Mutations in a nanobody against a bacterial YdhG-like domain-containing protein

Target, a YdhG-like domain-containing protein: MIDEKVDQLLQELQITNPERYELVQAARNAIYSVVPNATERVMYGGFMFSGDAQFCGVFAYREHVSVEFGRGCDLPDPRGVLEGSGKLRRHIRLVSIADITGKFLEQYVDAAYRNSKLT

Starting nanobody, numbered sequentially along its chain: QVQLVESGGGMVQPGGSLRLSCAASGFDFDEYFMAWVRRAPGKGPEWVSTIEHDGSETYYADSVKGRFTISRDNAKNTLYLQMNSLKPEDTALYYCARRNGLMDPESIDALAYWGQGTQVTVSS

Backbone model:
Amino acid sequence: MIDEKVDQLLQELQITNPERYELVQAARNAIYSVVPNATERVMYGGFMFSGDAQFCGVFAYREHVSVEFGRGCDLPDPRGVLEGSGKLRRHIRLVSIADITGKFLEQYVDAAYRNSKLT
Amino acid sequence: QVQLVESGGGMVQPGGSLRLSCAASGFDFDEYFMAWVRRAPGKGPEWVSTIEHDGSETYYADSVKGRFTISRDNAKNTLYLQMNSLKPEDTALYYCARRNGLMDPESIDALAYWGQGTQVTVSS
Repeated sequence: MIDEKVDQLLQELQITNPERYELVQAARNAIYSVVPNATERVMYGGFMFSGDAQFCGVFAYREHVSVEFGRGCDLPDPRGVLEGSGKLRRHIRLVSIADITGKFLEQYVDAAYRNSKLT
Repeated sequence: QVQLVESGGGMVQPGGSLRLSCAASGFDFDEYFMAWVRRAPGKGPEWVSTIEHDGSETYYADSVKGRFTISRDNAKNTLYLQMNSLKPEDTALYYCARRNGLMDPESIDALAYWGQGTQVTVSS
């Protein structure tokens, strides 16, 4: 189900940054293909996804989209695509729709979702 | 509309102190990480400090660690920067910025909305 604030943020993004809007939509679609019943809410200026707990978020920046994992430190990174140097958080940087498959976004989303259920 | 209005800048001697304030409006202030960024004359922007949405964690550039303290009052929608032991190299235009996302607290790329800035000048 799409929350009213989610629709509002998408409409604002479509106007202010249409290239990032298209990439955000593609990333959101990839997340829903892995977790069809995820709940989605606006937090931290982006789109946060939850099953029982939050497992990732989608954030538009001026020149890329970031898919961010709050406990990315716990994710295996066999493809070497996770970025971030902090204690817990990691992300996947997307600059084009091709990066969704090229950086294996769905595999990392699936891993993050499975990890969120171990709490 | 997102608005960020900095105040509290001015002229001080080396070793002095200033407290900057940033009044925020037009968004749910307690849902965002906030940052201070400065721009010295002839230089690009430099990240100074970040604070998490609830104030539970704070982050500082090495150049200001131990001298500057970031804080926030979510009831008043206000961000603060206490600056002690000021040095001439702290002279800059200081901006309050709203941060998107959770990653890399030192990242300027995450700062989508900036105030107009308040000038801090440290000179004898």

All structures and binding outcomes here are computer predictions, not measurements.

1. Q: The starting nanobody is the first template, the best design so far. Its R99 grazes target Y44, and its G101 makes a backbone-to-backbone hydrogen bond with that tyrosine. Do R to K at position 99 and G to Q at position 101, both in CDR3, reduce binding?

A: Yes, they reduce predicted binding, and the template stays. The candidate has no reliable pose. Glutamine may crowd the backbone bond, but the mutations' effects cannot be separated.

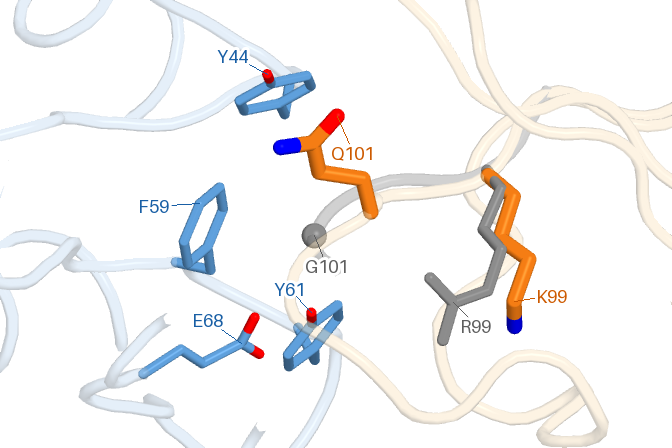
R to K at position 99 and G to Q at position 101 are overlaid on the template's pose, with old side chains gray, new ones orange, and target Y44, F59, Y61 and E68 blue. Here and below, any dashes link polar atoms that lie close in one sampled model; the discussion ignores those that don't recur across predictions.

2. Q: Binder G101 bonds to target Y44, while binder L102 rests against target Y44 and R89 and hydrogen-bonds through its backbone to E68 and R89. Would G to Y at position 101 with L to D at position 102 make the binder better?

A: Probably not; it looks worse in the prediction and cannot be placed confidently. Added bulk at 101 or a negative charge near target E68 could be responsible.

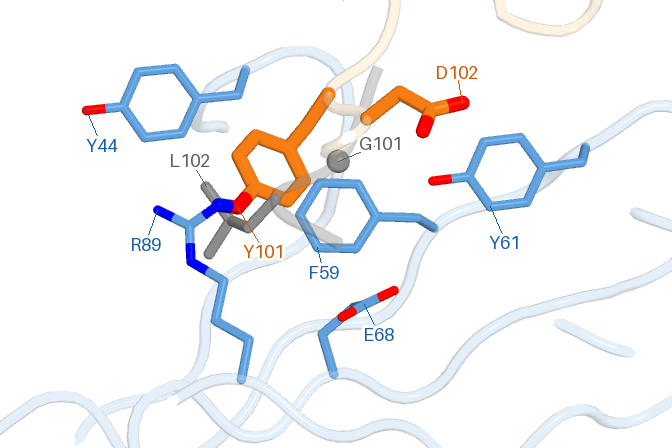
G to Y at position 101 and L to D at position 102, with target Y44, E68 and R89.

3. Q: With only L to N at position 102, replacing the leucine that lies against target Y44 and R89, does the candidate bind more tightly or more loosely than the template?

A: More loosely, by prediction, and no dependable pose emerges. Asparagine is similar in size but polar, which suggests that leucine's hydrophobic packing matters.

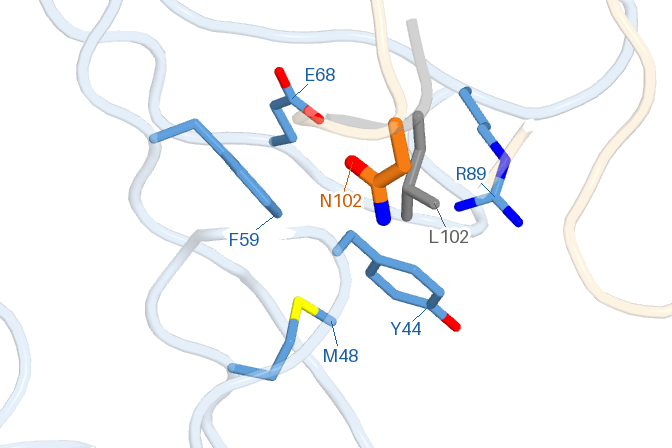
L to N at position 102, with target Y44, M48, F59, E68 and R89.

4. Q: Binder E31, in CDR1, brushes target V42 and Y44, and binder G101 pairs with the Y44 backbone. Can E to W at position 31 with G to Y at position 101 be regarded as beneficial?

A: No, the pair is predicted to be detrimental. Its placement is uncertain, so contacts offer no explanation, though either large ring might be hard to accommodate.

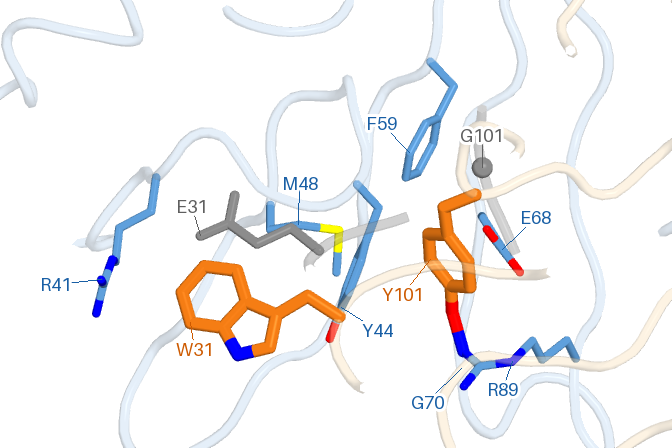
E to W at position 31 and G to Y at position 101, with target R41, Y44, M48 and F59.

5. Q: Binder N100 hydrogen-bonds through its backbone to target Y61. True or false: N to H at position 100 would cost some binding.

A: False; predicted binding rises greatly, and this candidate becomes the template. H100 keeps that bond, packs against target G45 and Y61, and hydrogen-bonds to the backbone of target A60. Binder H53 and L102 gain packing on target M43 and M48, respectively, while binder A110 leaves Y61. Histidine probably suits this spot because its ring offers both a flat surface and hydrogen bonding.

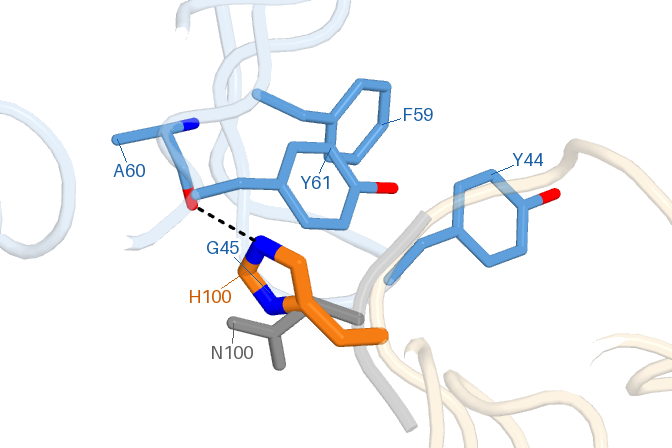
N to H at position 100, with target G45, A60 and Y61.

6. Q: Binder G101 bonds to target Y44, and binder D104 skims target G84 and S85. Do G to S at position 101 and D to I at position 104 reduce binding?

A: Yes, predicted binding falls sharply, and no trustworthy pose remains. Even serine may be too much where glycine allows a close backbone approach, although the isoleucine could also be responsible.

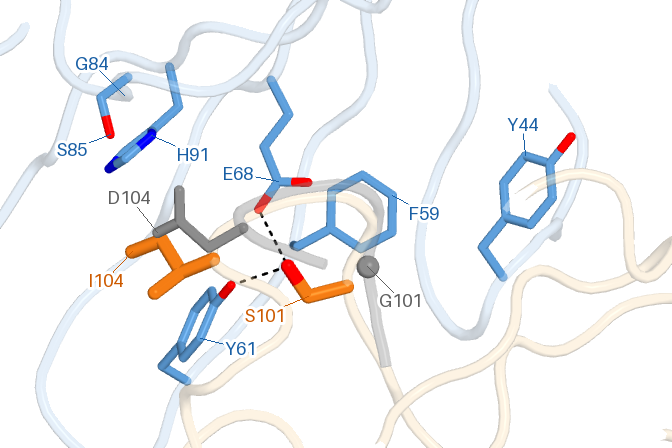
G to S at position 101 and D to I at position 104, with target Y44, G84 and S85.

7. Q: Binder H100 engages target G45, A60 and Y61, beside the bond from binder G101 to target Y44. Would H to M at position 100 with G to I at position 101 improve the binder?

A: Probably not; it is computed to be far worse, with no settled placement. Methionine lacks histidine's ring and polar nitrogens, and branched isoleucine restricts the backbone, so either could disrupt the loop.

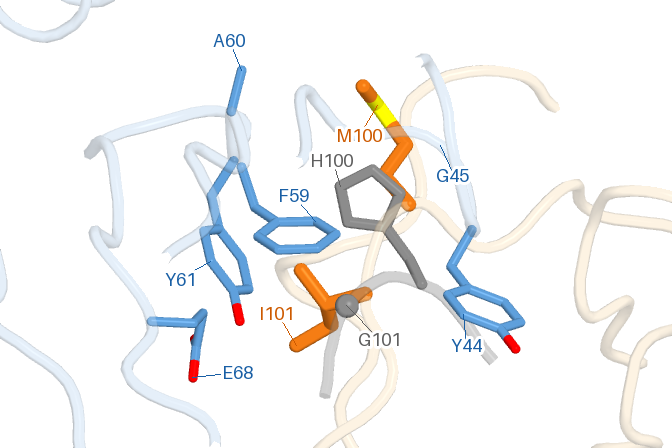
H to M at position 100 and G to I at position 101, with target Y44, G45, A60 and Y61.

8. Q: Binder M103 lies against target E68, R89, R90 and H91, while binder A110 has no lasting contact. With M to L at position 103 and A to G at position 110, is binding tighter or looser?

A: Tighter, by prediction, and both mutations enter the template. L103 keeps only E68 and H91, G110 has no steady partner, and binder F33 loses its packing on target R89. These contacts do not explain the gain.

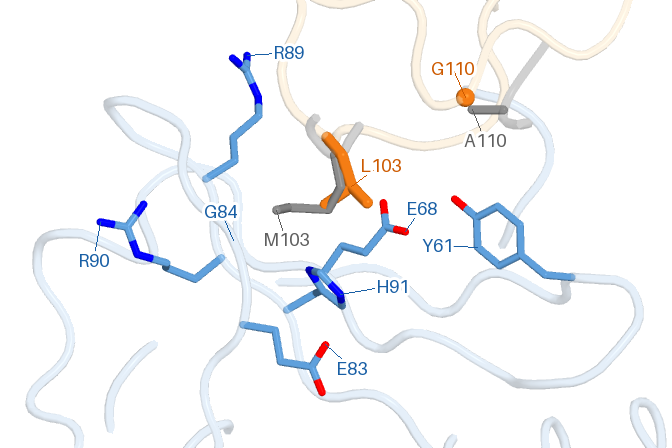
M to L at position 103 and A to G at position 110, with target Y61, E68, R89 and H91.

9. Q: Binder D30 and R99 lightly touch target M43 and Y44, respectively. Can D to G at position 30 with R to T at position 99 be considered beneficial?

A: No, the prediction is strongly detrimental, and the candidate finds no convincing pose. Such marginal contacts hardly account for the loss; altered loop shape is one possibility.

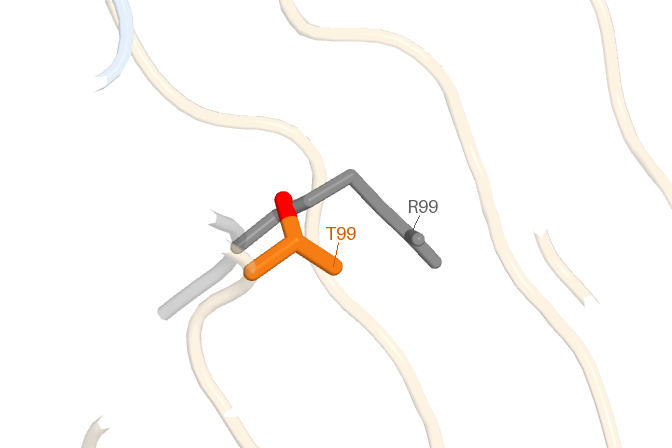
R to T at position 99, with no target residue near enough to draw.

10. Q: Binder R99 grazes target Y44, and binder D104 now brushes target G86 and R89. True or false: R to Y at position 99 with D to Y at position 104 would cost some binding.

A: False; the candidate gains predicted binding and becomes the template. Y99 has no stable contact, and Y104 just reaches target G84 and H91. Binder E52, in CDR2, trades its salt bridge with target R89 for packing and a hydrogen bond with target Y44. Binder L102 gains packing on R89, and binder H53 loses it on Y44. The benefit may be indirect, and neither tyrosine can be credited alone.

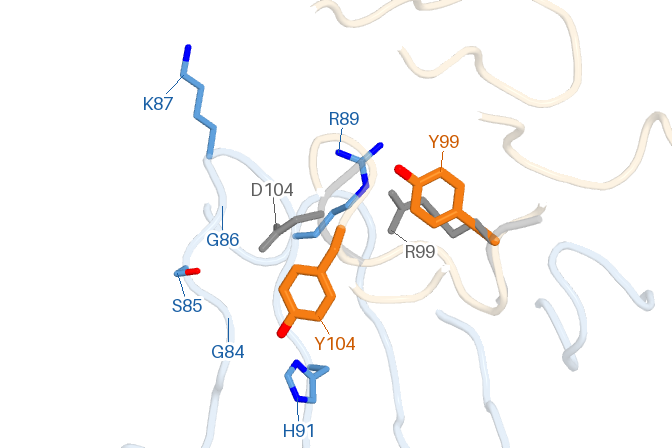
R to Y at position 99 and D to Y at position 104, with target G84, G86, R89 and H91.

11. Q: Binder F33 rests on target Y44, and binder Y104 skims target G84 and H91. Do F to E at position 33 and Y to D at position 104 reduce binding?

A: No, they increase modelled binding, and both are carried forward. E33 still packs against Y44 and adds a salt bridge to target R89, while the restored D104 grazes target G86. Binder E52 returns from Y44 to R89, H53 regains Y44, and E106 forms a salt bridge with target K87, though binder L102 loses target F59. Added negative charge plausibly suits this basic target loop.

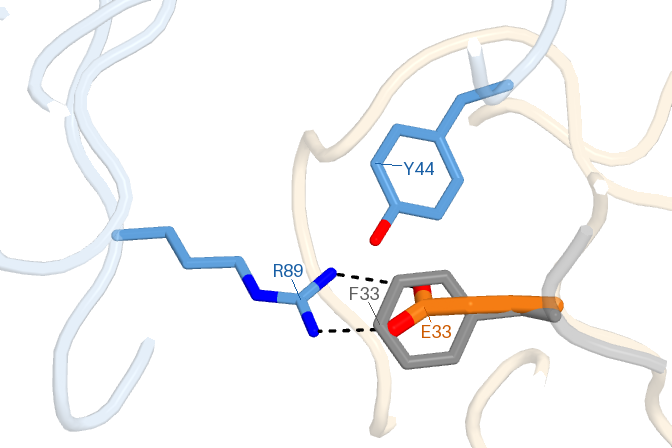
F to E at position 33, with target Y44 and R89.

12. Q: Binder E52 forms a salt bridge with target R89. Would E to D at position 52 make the binder better?

A: Probably not; predicted binding looks unchanged, and the template keeps E52. The shorter aspartate makes no steady contact. The bridge seems dispensable, perhaps because binder E33 also pairs with R89.

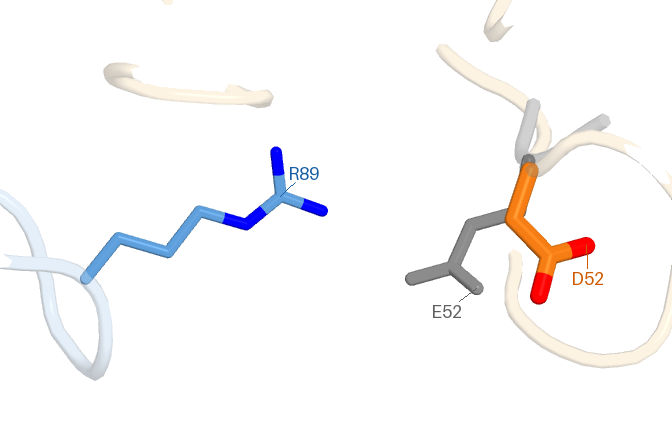
E to D at position 52, with target R89.

13. Q: Binder E31 now forms a salt bridge with target K5, packs against M43 and pairs backbones with Y44. Binder L103 lies against target Y61, E68 and H91. With E to F at position 31 and L to K at position 103, is binding tighter or looser?

A: Neither; it is expected to be about the same, so the template stays. F31 swaps the bridge for packing on K5 and keeps the other contacts. K103 retains leucine's partners and hydrogen-bonds to target H64, but approaches the like charge of target R93. Gains and losses may cancel.

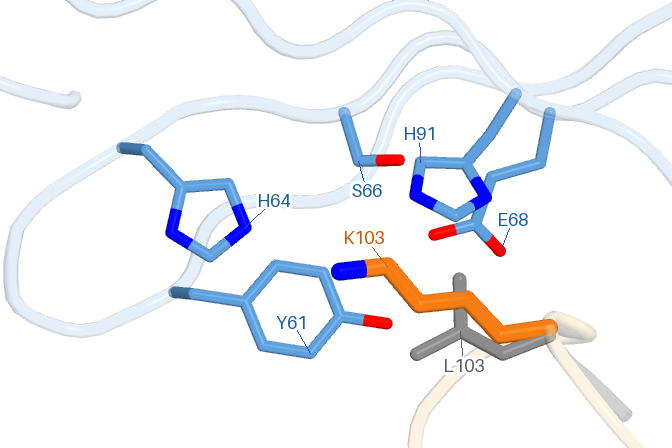
L to K at position 103, with target Y61, H64, E68 and H91.

14. Q: Binder E33 contacts target Y44 and R89, while binder L102 nestles against target Y44, M48 and R89 and bonds through its backbone to E68. Can E to M at position 33 with L to P at position 102 be regarded as beneficial?

A: No, it is predicted to be highly detrimental. M33 touches Y44 and R89 without a salt bridge. P102 packs against target Y44, F59, E68 and R89 and bonds to R89, but loses M48 and the bond to E68. The lost charge and proline's missing backbone NH may both contribute.

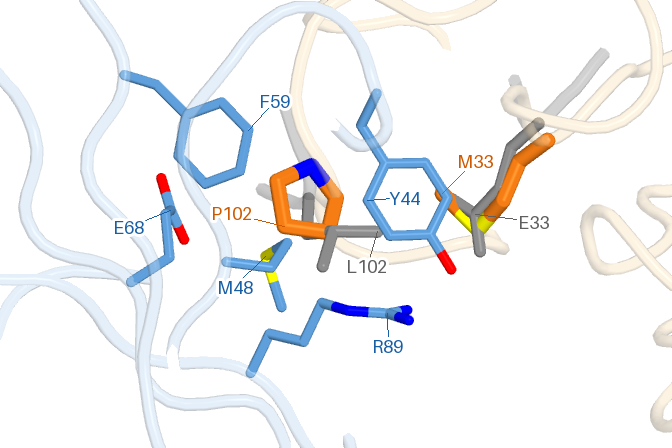
E to M at position 33 and L to P at position 102, with target Y44, M48, E68 and R89.

15. Q: Binder E31 engages target K5, M43 and Y44. True or false: E to G at position 31 would cost some binding.

A: True, predicted binding drops. G31 keeps only the backbone bond to Y44, and binder E52 gains a hydrogen bond to that tyrosine. A side chain reaching K5 and M43, as both glutamate and phenylalanine do, appears useful.

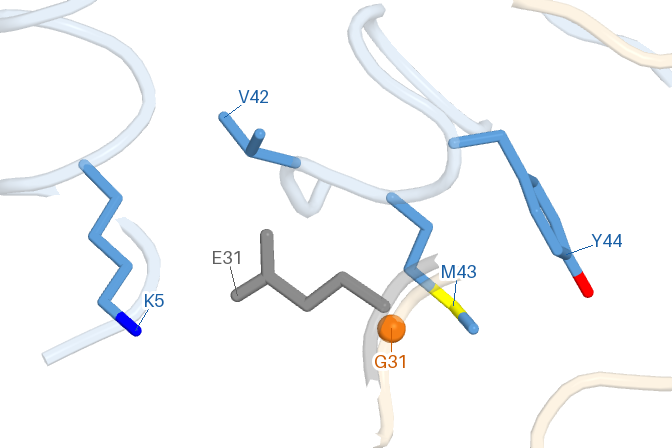
E to G at position 31, with target K5, V42, M43 and Y44.

16. Q: Binder E33 leans on target Y44 and pairs with target R89. Does E to M at position 33 alone reduce binding?

A: Yes, it reduces computed binding. M33 keeps Y44 but loses the salt bridge, the likely cause. Binder E52 gains a bond to Y44, H53 loses its packing there, and L102 gains target F59. The drop is smaller than in candidate 14, suggesting that the proline adds harm of its own.

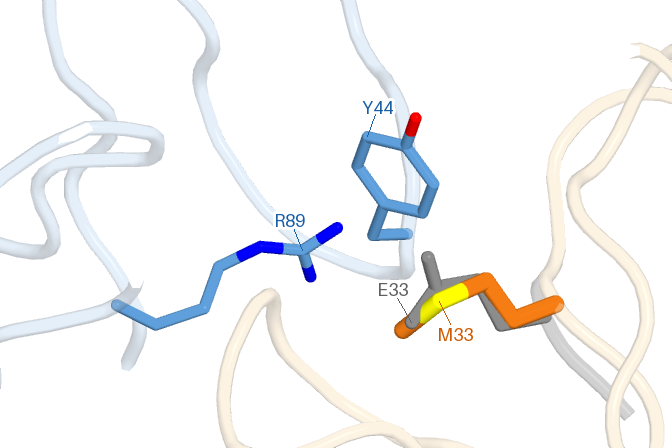
E to M at position 33, with target Y44 and R89.

17. Q: Binder H100 packs against target G45 and Y61 and hydrogen-bonds to A60 and Y61. Would H to N at position 100 make the binder better?

A: Probably not; it looks worse in the prediction. N100 only brushes target Y44 and Y61, which supports a role for the histidine ring in this template too.

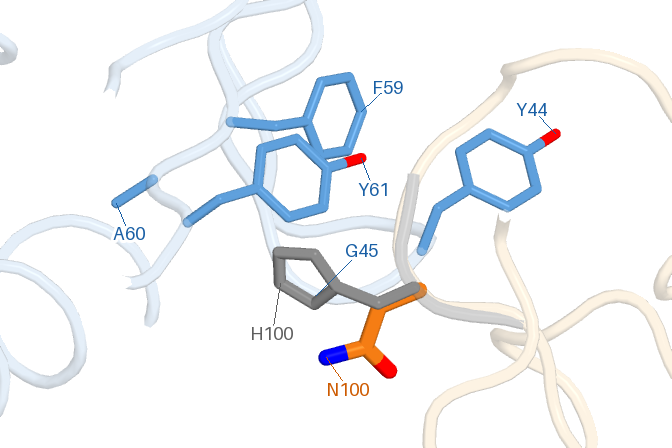
H to N at position 100, with target Y44, G45, A60 and Y61.

The best design overall is candidate 11, with a confidently modelled interface and far better predicted binding than the start. It carries F to E at position 33, R to Y at position 99, N to H at position 100, M to L at position 103 and A to G at position 110.

Final sequence: QVQLVESGGGMVQPGGSLRLSCAASGFDFDEYEMAWVRRAPGKGPEWVSTIEHDGSETYYADSVKGRFTISRDNAKNTLYLQMNSLKPEDTALYYCARYHGLLDPESIDGLAYWGQGTQVTVSS

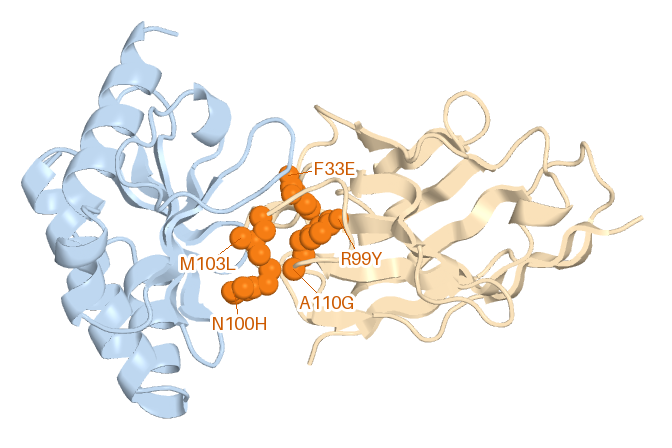
The final complex, with the target pale blue, the binder pale orange, and side chains that differ from the start as orange spheres.

The predictions favor a binder whose CDR3 positions 100 to 103 carry the core of the interface. Histidine at 100 fits target G45, A60 and Y61. Glycine at 101 pairs with the backbone of target Y44, and leucine at 102 covers target Y44, M48 and R89 while its backbone bonds to E68. Position 103 seems more tolerant, with leucine or lysine packing against target Y61, E68 and H91.

Around this core, the predictions favor acidic binder residues facing basic target ones: D28 and E31 at K5, E33 and E52 at R89, and E106 at K87. The case for charge is strongest at 33. Packing may suffice at 31, the bridge from 52 appears optional, and 28 and 106 are untested.

They disfavor asparagine at 100, asparagine or proline at 102, glycine at 31 and methionine at 33. Replacing binder G101 also looks risky: every candidate that does so loses predicted binding, although each carries a second mutation.